Mutating a helical minibinder against ribosomal protein uS7

The target is the bacterial small ribosomal subunit protein uS7.

Target sequence: MRGKQAKRKEQQRDVKFNSPLVARLISKVMQHGKKSTAQALVYSALDNASKKFKLESDKFLEEVVAKVKPTLEVRSRRVGGANYAVPVPVSTARQETLAIRWIVDYARKKGGQPFDKLLEAELVAAFNGEGDAMKKRADVEKMAEANKAFAHFRW

Starting binder sequence: DIEELIKQLKQLQKSLIESQEMLEEAMRSPDDDEDARERIKLLKMMITQAKAFIRKTIFKIREAAANQ

Co-folded model of the target and the binder:
């Protein structure tokens, strides 16, 4: 048998909310294949954070991701033997990946508390338009906006 | 034509200053921050681009002024 192309993975959903975003958050939190541990941490963080805003956990996460996801980023592109920094629209799938990555990674960097408390704090901050994930989004889009000044000169 | 070139020059100068400020901020990050390293690489490219486009725009302004 010759090699076969891998099919795209169907989007998994979590068991409690049947939510693909919650499942992706659990996957990003998971370490060493310990899914049940990651699931407990995520559900604890989401439950505690969402209650502060009187939202269901899945709807709360949808709103957080909608605020954190970037729409534009800068990438390196080779044109005529030279490398240019150019603004590129961010695909829907990558927007969600980046939002979840930033939320988890910045929560983890703070340390000093149990991780479900760190994640809760970052989620609450992001929902209010604050925190490290929102700052990262602002930095990414600010660089892309500054790059737009070059639009008339790229050729 | 000269007015448009001067407008473009001002936009490039603003982008250069903003990129330099973002670069200084990014360089304060820890050395092991991989996101910061990629951001620094892209900002250095943007600064190089801005400087080259500024030189080209100044040359075009001087040519246009000499032909009046």
């Amino acid at each position: 048998m010759r090699g076969k192309q891998a099919k795209r993975k169907e989007q998994q959903r979590d068991v409690k909310f049947n939510s693909p975003l919650v499942a992706r958050l659990i996957s990003k939190v998971m370490q060493h294949g310990k899914k049940s541990t990651a699931q407990a941490l995520v559900y604890s963080a989401l439950d505690n954070a969402s209650k502060k805003f009187k939202l269901e956990s899945d709807k709360f996460l949808e709103e957080v991701v909608a605020k954190v996801k970037p729409t534009l980023e800068v990438r390196s592109r080779r044109v005529g033997g030279a490398n240019y920094a150019v603004p590129v629209p961010v695909s829907t799938a990558r927007q969600e990946t980046l939002a979840i990555r930033w939320i988890v990674d910045y929560a983890r960097k703070k340390g000093g508390q149990p991780f479900d408390k760190l994640l809760e704090a970052e989620l609450v901050a992001a929902f209010n338009g604050e925190g490290d994930a929102m700052k990262k989004r602002a930095d990414v889009e600010k660089m892309a906006e500054a790059n737009k000044a070059f639009a008339h000169f790229r050729w | 034509d000269i007015e448009e070139l001067i407008k473009q020059l001002k936009q490039l100068q603003k982008s250069l200053i903003e990129s330099q400020e973002m670069l200084e901020e990014a360089m304060r990050s820890p050395d092991d921050d991989e996101d910061a390293r990629e951001r620094i690489k892209l900002l250095k490219m943007m600064i190089t681009q801005a400087k080259a486009f500024i030189r080209k725009t100044i040359f075009k302004i001087r040519e246009a002024a000499a032909n009046q």

All structures and outcomes here come from computation, and no affinity is measured.

The first candidate puts glutamine in place of binder Met46 and glutamate in place of Gln49. Met46 rests against target Met143, Ala146, Asn147 and Phe150, while Gln49 touches Tyr84, Ala85 and Phe150 and hydrogen-bonds to the Ala85 backbone. Predicted binding is greatly reduced, so the starting design remains the reference. Gln46 hydrogen-bonds to Asn147 but leaves Met143 and Ala146, and Glu49 trades its old contacts for a salt bridge to target Arg154. These polar links probably cannot repay the lost packing and backbone bond.

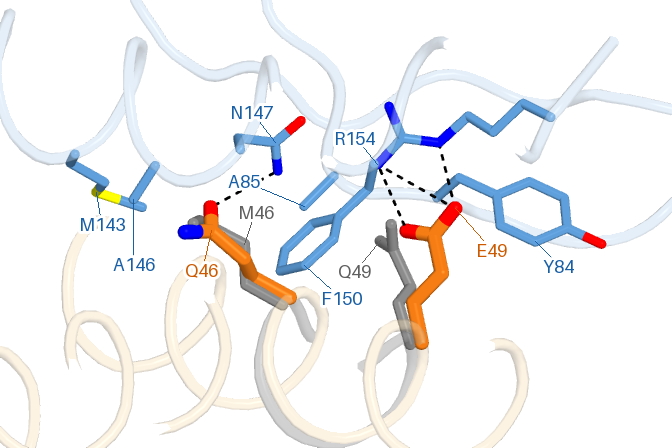
Binder Met46 to glutamine and Gln49 to glutamate near target Tyr84, Ala85, Phe150 and Arg154, with old side chains gray, new ones orange and target residues blue. Throughout, dashed lines are the polar contacts of just the one model drawn; some don't hold up in repeat predictions, and the text doesn't count them.

Next comes proline in place of binder Leu12, which lies against target Phe150 and Phe153, with threonine in place of Glu25, which pairs with Lys135 but sits near the like-charged Asp139. Predicted binding is essentially unchanged, and neither mutation is kept. Pro12 only grazes Ala149, and Thr25 has no lasting contact. Since proline also tends to disrupt helices, the contacts leave this tolerance unexplained.

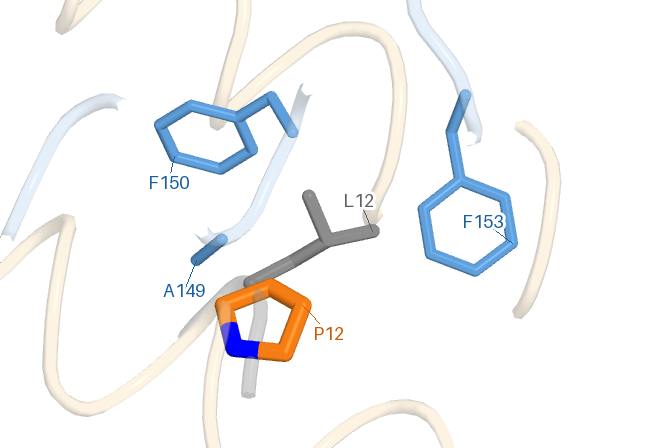
Binder Leu12 to proline, beside target Ala149, Phe150 and Phe153.

Tyrosine in place of binder Gln49, the partner of the target's Ala85 backbone, is combined with isoleucine in place of Thr57, which brushes Phe153. The candidate comes out behind in the prediction. Ile57 packs against Phe153, but Tyr49 retains only Tyr84, and binder Ser15 loses its hydrogen bond to the Ala146 backbone. The two missing backbone bonds may outweigh the added hydrophobic contact.

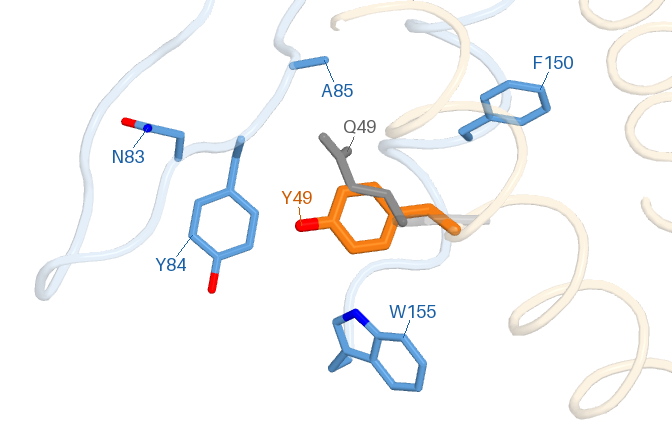
Binder Gln49 to tyrosine, with target Tyr84, Ala85 and Phe150.

The next candidate has alanine in place of binder Gln11, which grazes target Ala149, and tyrosine in place of Leu12, the neighbor of Phe150 and Phe153. Predicted affinity is higher, and this becomes the reference. Ala11 remains peripheral, while Tyr12 lies against Ala149 and Phe150. Elsewhere, binder Asp35 gains a hydrogen bond to target Tyr106, and the salt bridges of binder Glu25 and Asp33 disappear. An aromatic ring may suit this nonpolar loop, and alanine favors a helix, but their contributions cannot be separated.

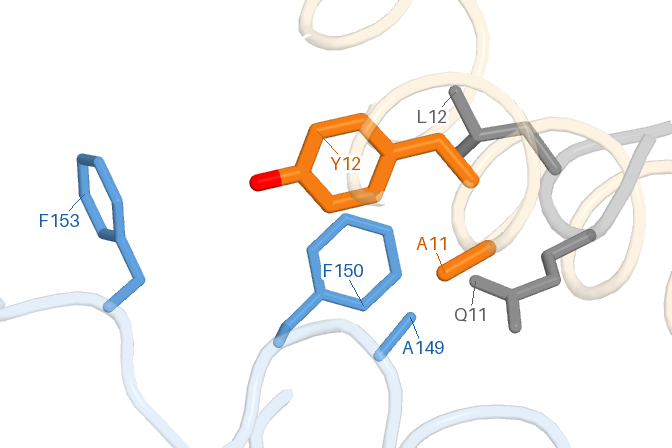
Binder Leu12 to tyrosine and Gln11 to alanine, near target Ala149, Phe150 and Phe153.

On this new reference, lysine goes in place of binder Leu42, which touches target Met143, and histidine in place of Gln49, which bonds to Ala85. Predicted affinity decreases sharply. Lys42 stays on Met143 and bonds to the Val74 backbone, while His49 preserves the Ala85 bond and the contacts with Tyr84 and Phe150. With so much retained, the cause is unclear, though placing a charge among nonpolar side chains could be costly.

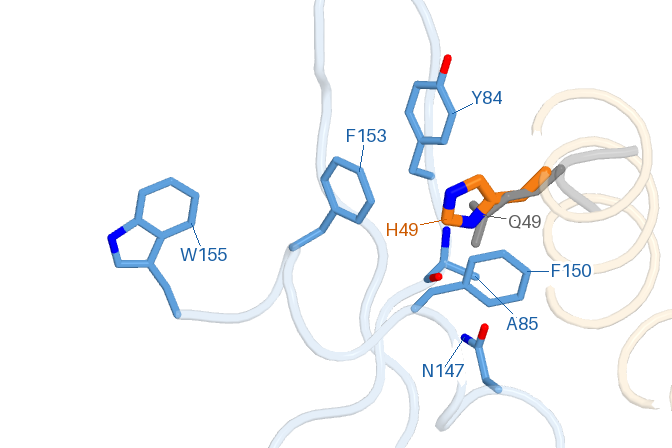
Binder Gln49 to histidine, with target Tyr84, Ala85 and Phe150.

Asparagine in place of binder Ser19, which skims target Ala146, accompanies arginine in place of Met22, which rests on Lys142 and Met143. The pair is predicted to diminish binding greatly. Asn19 only brushes Met143. Arg22 leaves Lys142 for a salt bridge with Asp139, and binder Arg39 exchanges its bond to the Asp139 backbone for a salt bridge too. Two arginines may crowd this lysine-rich stretch of target helix.

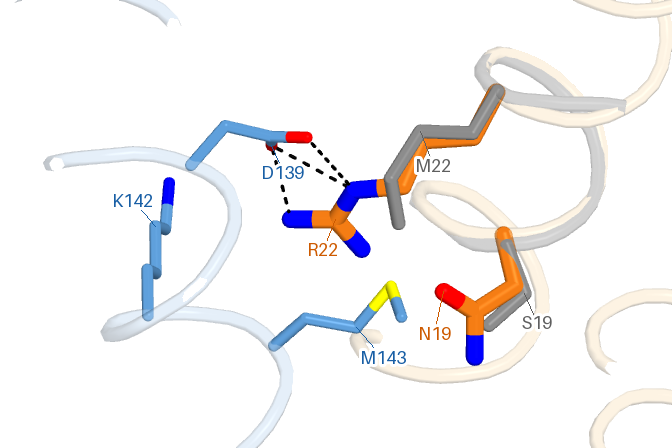
Binder Met22 to arginine and Ser19 to asparagine near target Asp139, Lys142 and Met143, with the old binder overlaid on the new pose.

Another candidate carries tyrosine in place of binder Met45 and arginine in place of Met46. Met45 lies along target Ser76, Asn83, Tyr84 and Ala85, and Met46 contacts Met143, Ala146 and Asn147. It comes out far behind in the prediction. The model cannot place this binder reliably, so there are no new contacts to interpret. A charge at the largely nonpolar site of Met46 is a plausible cause, though the mutation is not tested alone.

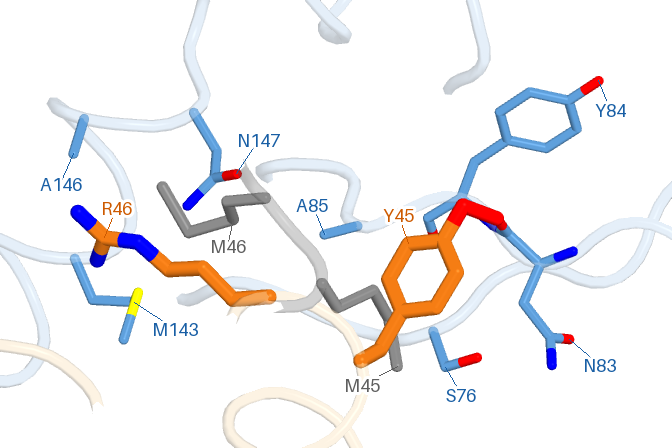
Binder Met45 to tyrosine and Met46 to arginine, with target Tyr84, Ala85, Met143 and Asn147.

Methionine in place of binder Arg39 is then paired with glutamate in place of Gln49. Arg39 packs against target Asp139 and Met143 and bonds to the Asp139 backbone, while Gln49 bonds to the Ala85 backbone. Predicted affinity is much lower. Met39 preserves the packing without the bond. Glu49 touches Tyr84 and again pairs with Arg154, abandoning Ala85. Glutamate lacks glutamine's hydrogen-bond donor, which may explain why it does not hold that backbone.

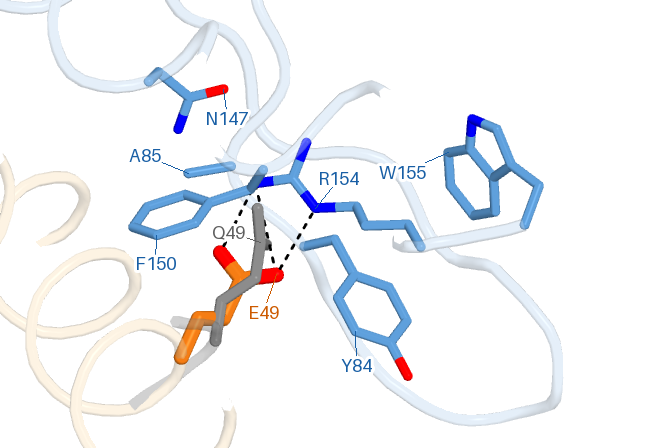
Binder Gln49 to glutamate, with target Tyr84, Ala85 and Arg154.

The following candidate has valine in place of binder Ser15, which hydrogen-bonds to the target's Ala146 backbone, and methionine in place of Leu42, which touches Met143. Predicted binding is strongly reduced. Val15 contacts Ala146 and Phe150 but cannot supply the bond, and Met42 reaches Val74 as well as Met143. Binder Met46 also loses Ala146 and Asn147, so the branched valine may be disturbing a close fit.

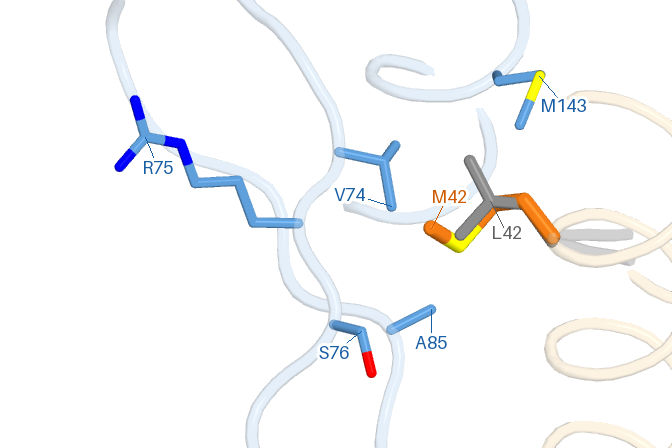
Binder Leu42 to methionine, near target Val74 and Met143.

Isoleucine in place of binder Glu18, at the edge of target Ala146, comes with tyrosine in place of Met22, which lies on Lys142 and Met143. Predicted affinity falls steeply. Ile18 settles on Ala146, but Tyr22 shifts from Lys142 to Asp139, and binder Arg39 loses its backbone bond there. As with arginine, a larger residue at position 22 may fit this helix poorly.

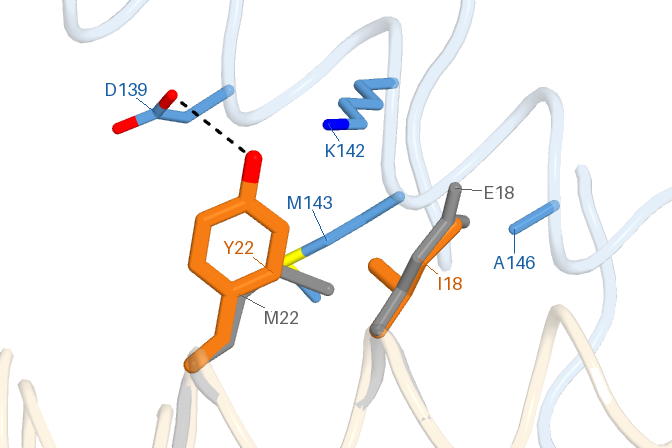
Binder Met22 to tyrosine and Glu18 to isoleucine near target Asp139, Lys142, Met143 and Ala146, with the old binder superposed on the new pose.

Phenylalanine now goes in place of both binder Arg39, which contacts target Asp139 and Met143, and Leu42, which contacts Met143. Predicted binding is about the same, and the reference stays. Phe39 keeps both neighbors without the backbone bond, while Phe42 extends to Val74, Arg75 and Ser76. There seems to be room for rings here, and the wider packing may offset the lost bond.

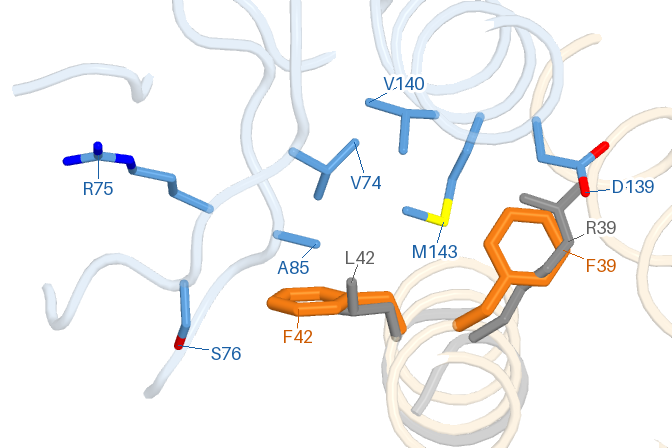
Binder Leu42 and Arg39 to phenylalanine, with target Val74, Arg75, Ser76, Asp139 and Met143.

Glutamine in place of binder Arg39, the partner of target Asp139, is tried with lysine in place of Phe53, which nestles among Phe150, Phe153 and Trp155. Predicted affinity is lower. Gln39 retains only Met143, and Lys53 only Phe150. A thin, charged side chain is probably a poor substitute for a ring in this aromatic cluster.

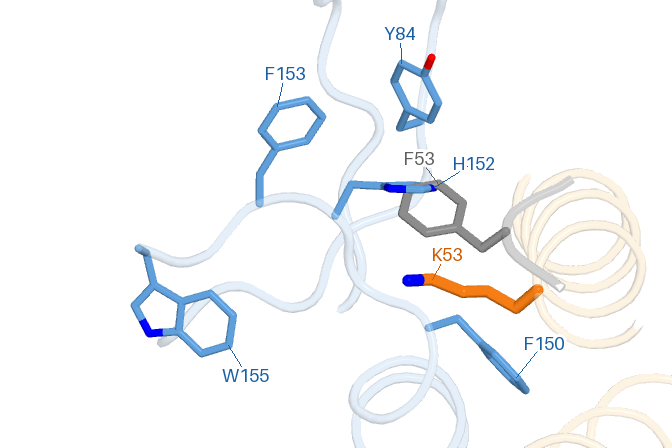
Binder Phe53 to lysine, among target Phe150, Phe153 and Trp155.

The next mutations are alanine in place of binder Ser15, which bonds to the target's Ala146 backbone, and glycine in place of Ala50, which lightly touches Phe150. Together they are predicted to diminish binding. Ala15 contacts Phe150 and makes no hydrogen bond, Gly50 stays marginal, and binder Gln49 slips off Phe150. Removing the serine hydroxyl is a likely cost, and glycine may also loosen the second helix.

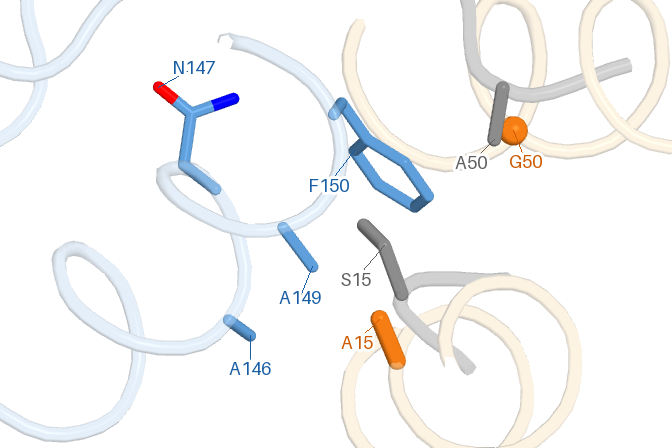
Binder Ser15 to alanine and Ala50 to glycine, beside target Ala146 and Phe150.

Methionine in place of binder Leu43, which rests on target Met143, joins leucine in place of Phe53, the neighbor of Phe150, Phe153 and Trp155. This candidate comes out behind in the prediction. Met43 keeps Met143, and Leu53 holds both phenylalanines but misses Trp155. Hydrophobicity alone may not be enough at position 53, although binder Asp35 and Arg39 also lose hydrogen bonds.

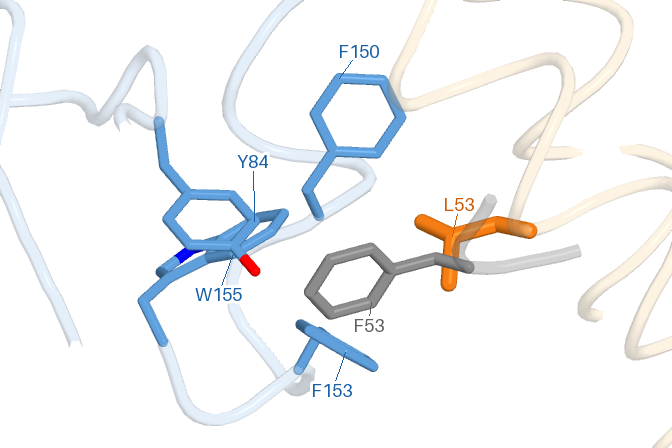
Binder Phe53 to leucine, with target Phe150, Phe153 and Trp155.

Two mutations return in a new pairing: methionine in place of binder Arg39, beside target Asp139 and Met143, and lysine in place of Phe53, in the aromatic cluster. Predicted affinity decreases. Met39 touches only Met143, while Lys53 leaves the rings and lies against the like-charged Arg154. Lost packing and charge repulsion could both contribute.

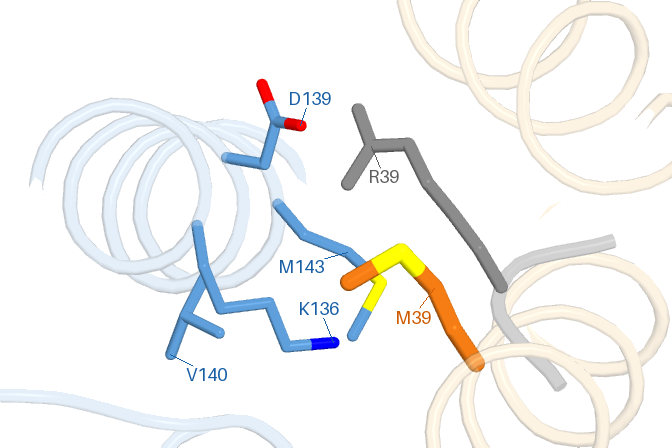
Binder Arg39 to methionine, near target Asp139 and Met143.

Tyrosine in place of binder Met45, which spans target Ser76, Asn83, Tyr84 and Ala85, is combined with aspartate in place of Ala52, which has no stable target contact. Predicted binding is improved, and the candidate becomes the reference. Tyr45 lies on Tyr84 and Ala85 and hydrogen-bonds to the Asn83 backbone, while Asp52 stays clear of the target. Binder Asp35 and Arg39 gain salt bridges to Lys136 and Asp139, respectively. Tyrosine seems to suit this strand, though it cannot take sole credit. The result also points to Arg46 as the likelier problem in the earlier Tyr45 candidate.

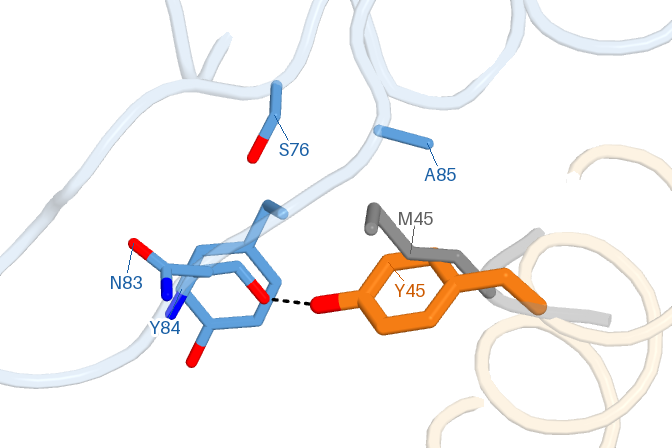
Binder Met45 to tyrosine, along target Ser76, Asn83, Tyr84 and Ala85.

From here, leucine goes in place of binder Met22, which contacts target Lys142 and Met143, and methionine in place of Tyr45, which bonds to Asn83. Predicted affinity is roughly unchanged, and the reference is retained. Leu22 keeps both contacts, Met45 touches Ser76 and Ala85, and binder Glu18 settles against Ala146. Either the Asn83 bond is not essential or the other changes compensate for it.

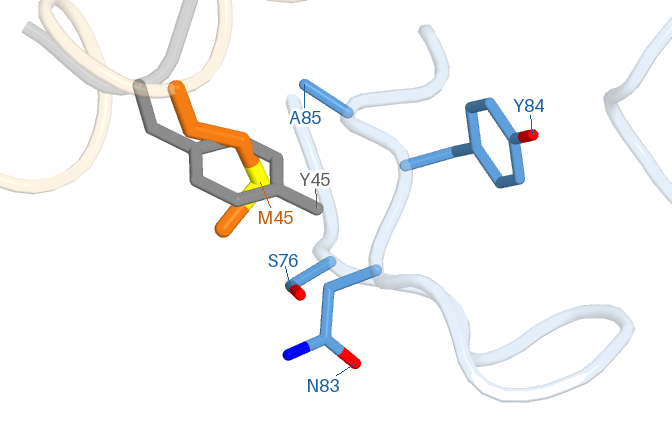
Binder Tyr45 to methionine, beside target Ser76, Asn83, Tyr84 and Ala85.

The best design overall carries Ala11, Tyr12, Tyr45 and Asp52. It comes out ahead of the starting binder in the prediction, with a confidently modelled interface.

Final binder sequence: DIEELIKQLKAYQKSLIESQEMLEEAMRSPDDDEDARERIKLLKYMITQAKDFIRKTIFKIREAAANQ

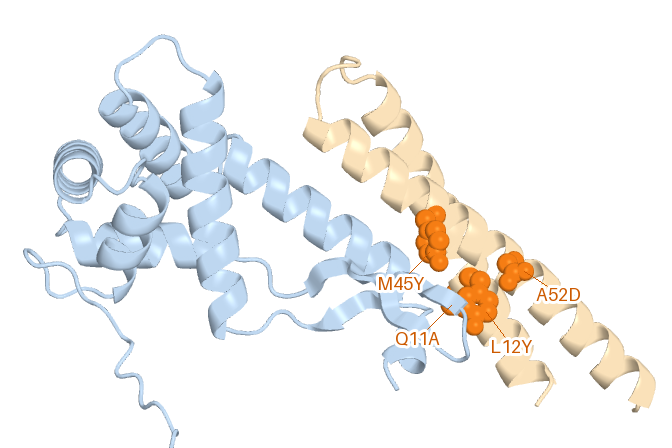
The final complex, with the target pale blue, the binder pale orange and the side chains that differ from the start as orange spheres.

Because the mutations come in pairs, preferences at single positions remain inferences. The predictions favor a binder that covers target Met143 and the aromatic patch around Phe150 with nonpolar side chains: methionine or leucine at binder position 22, leucine or phenylalanine at 42, leucine at 43, methionine at 46 and phenylalanine at 53. They also favor Ser15 and Gln49, which hydrogen-bond to the target backbone at Ala146 and Ala85; every candidate that replaces either is predicted to bind more weakly.

Tyrosines at binder positions 12 and 45 accompany the predicted gains, though both sites tolerate alternatives. Asp35 and Arg39 complement target Lys136 and Asp139, yet phenylalanine at 39 is tolerated alongside Phe42. The predictions argue against positive charges at binder positions 22, 42, 46 and 53, a bulky ring at 22, and trading packing or backbone bonds for a new salt bridge.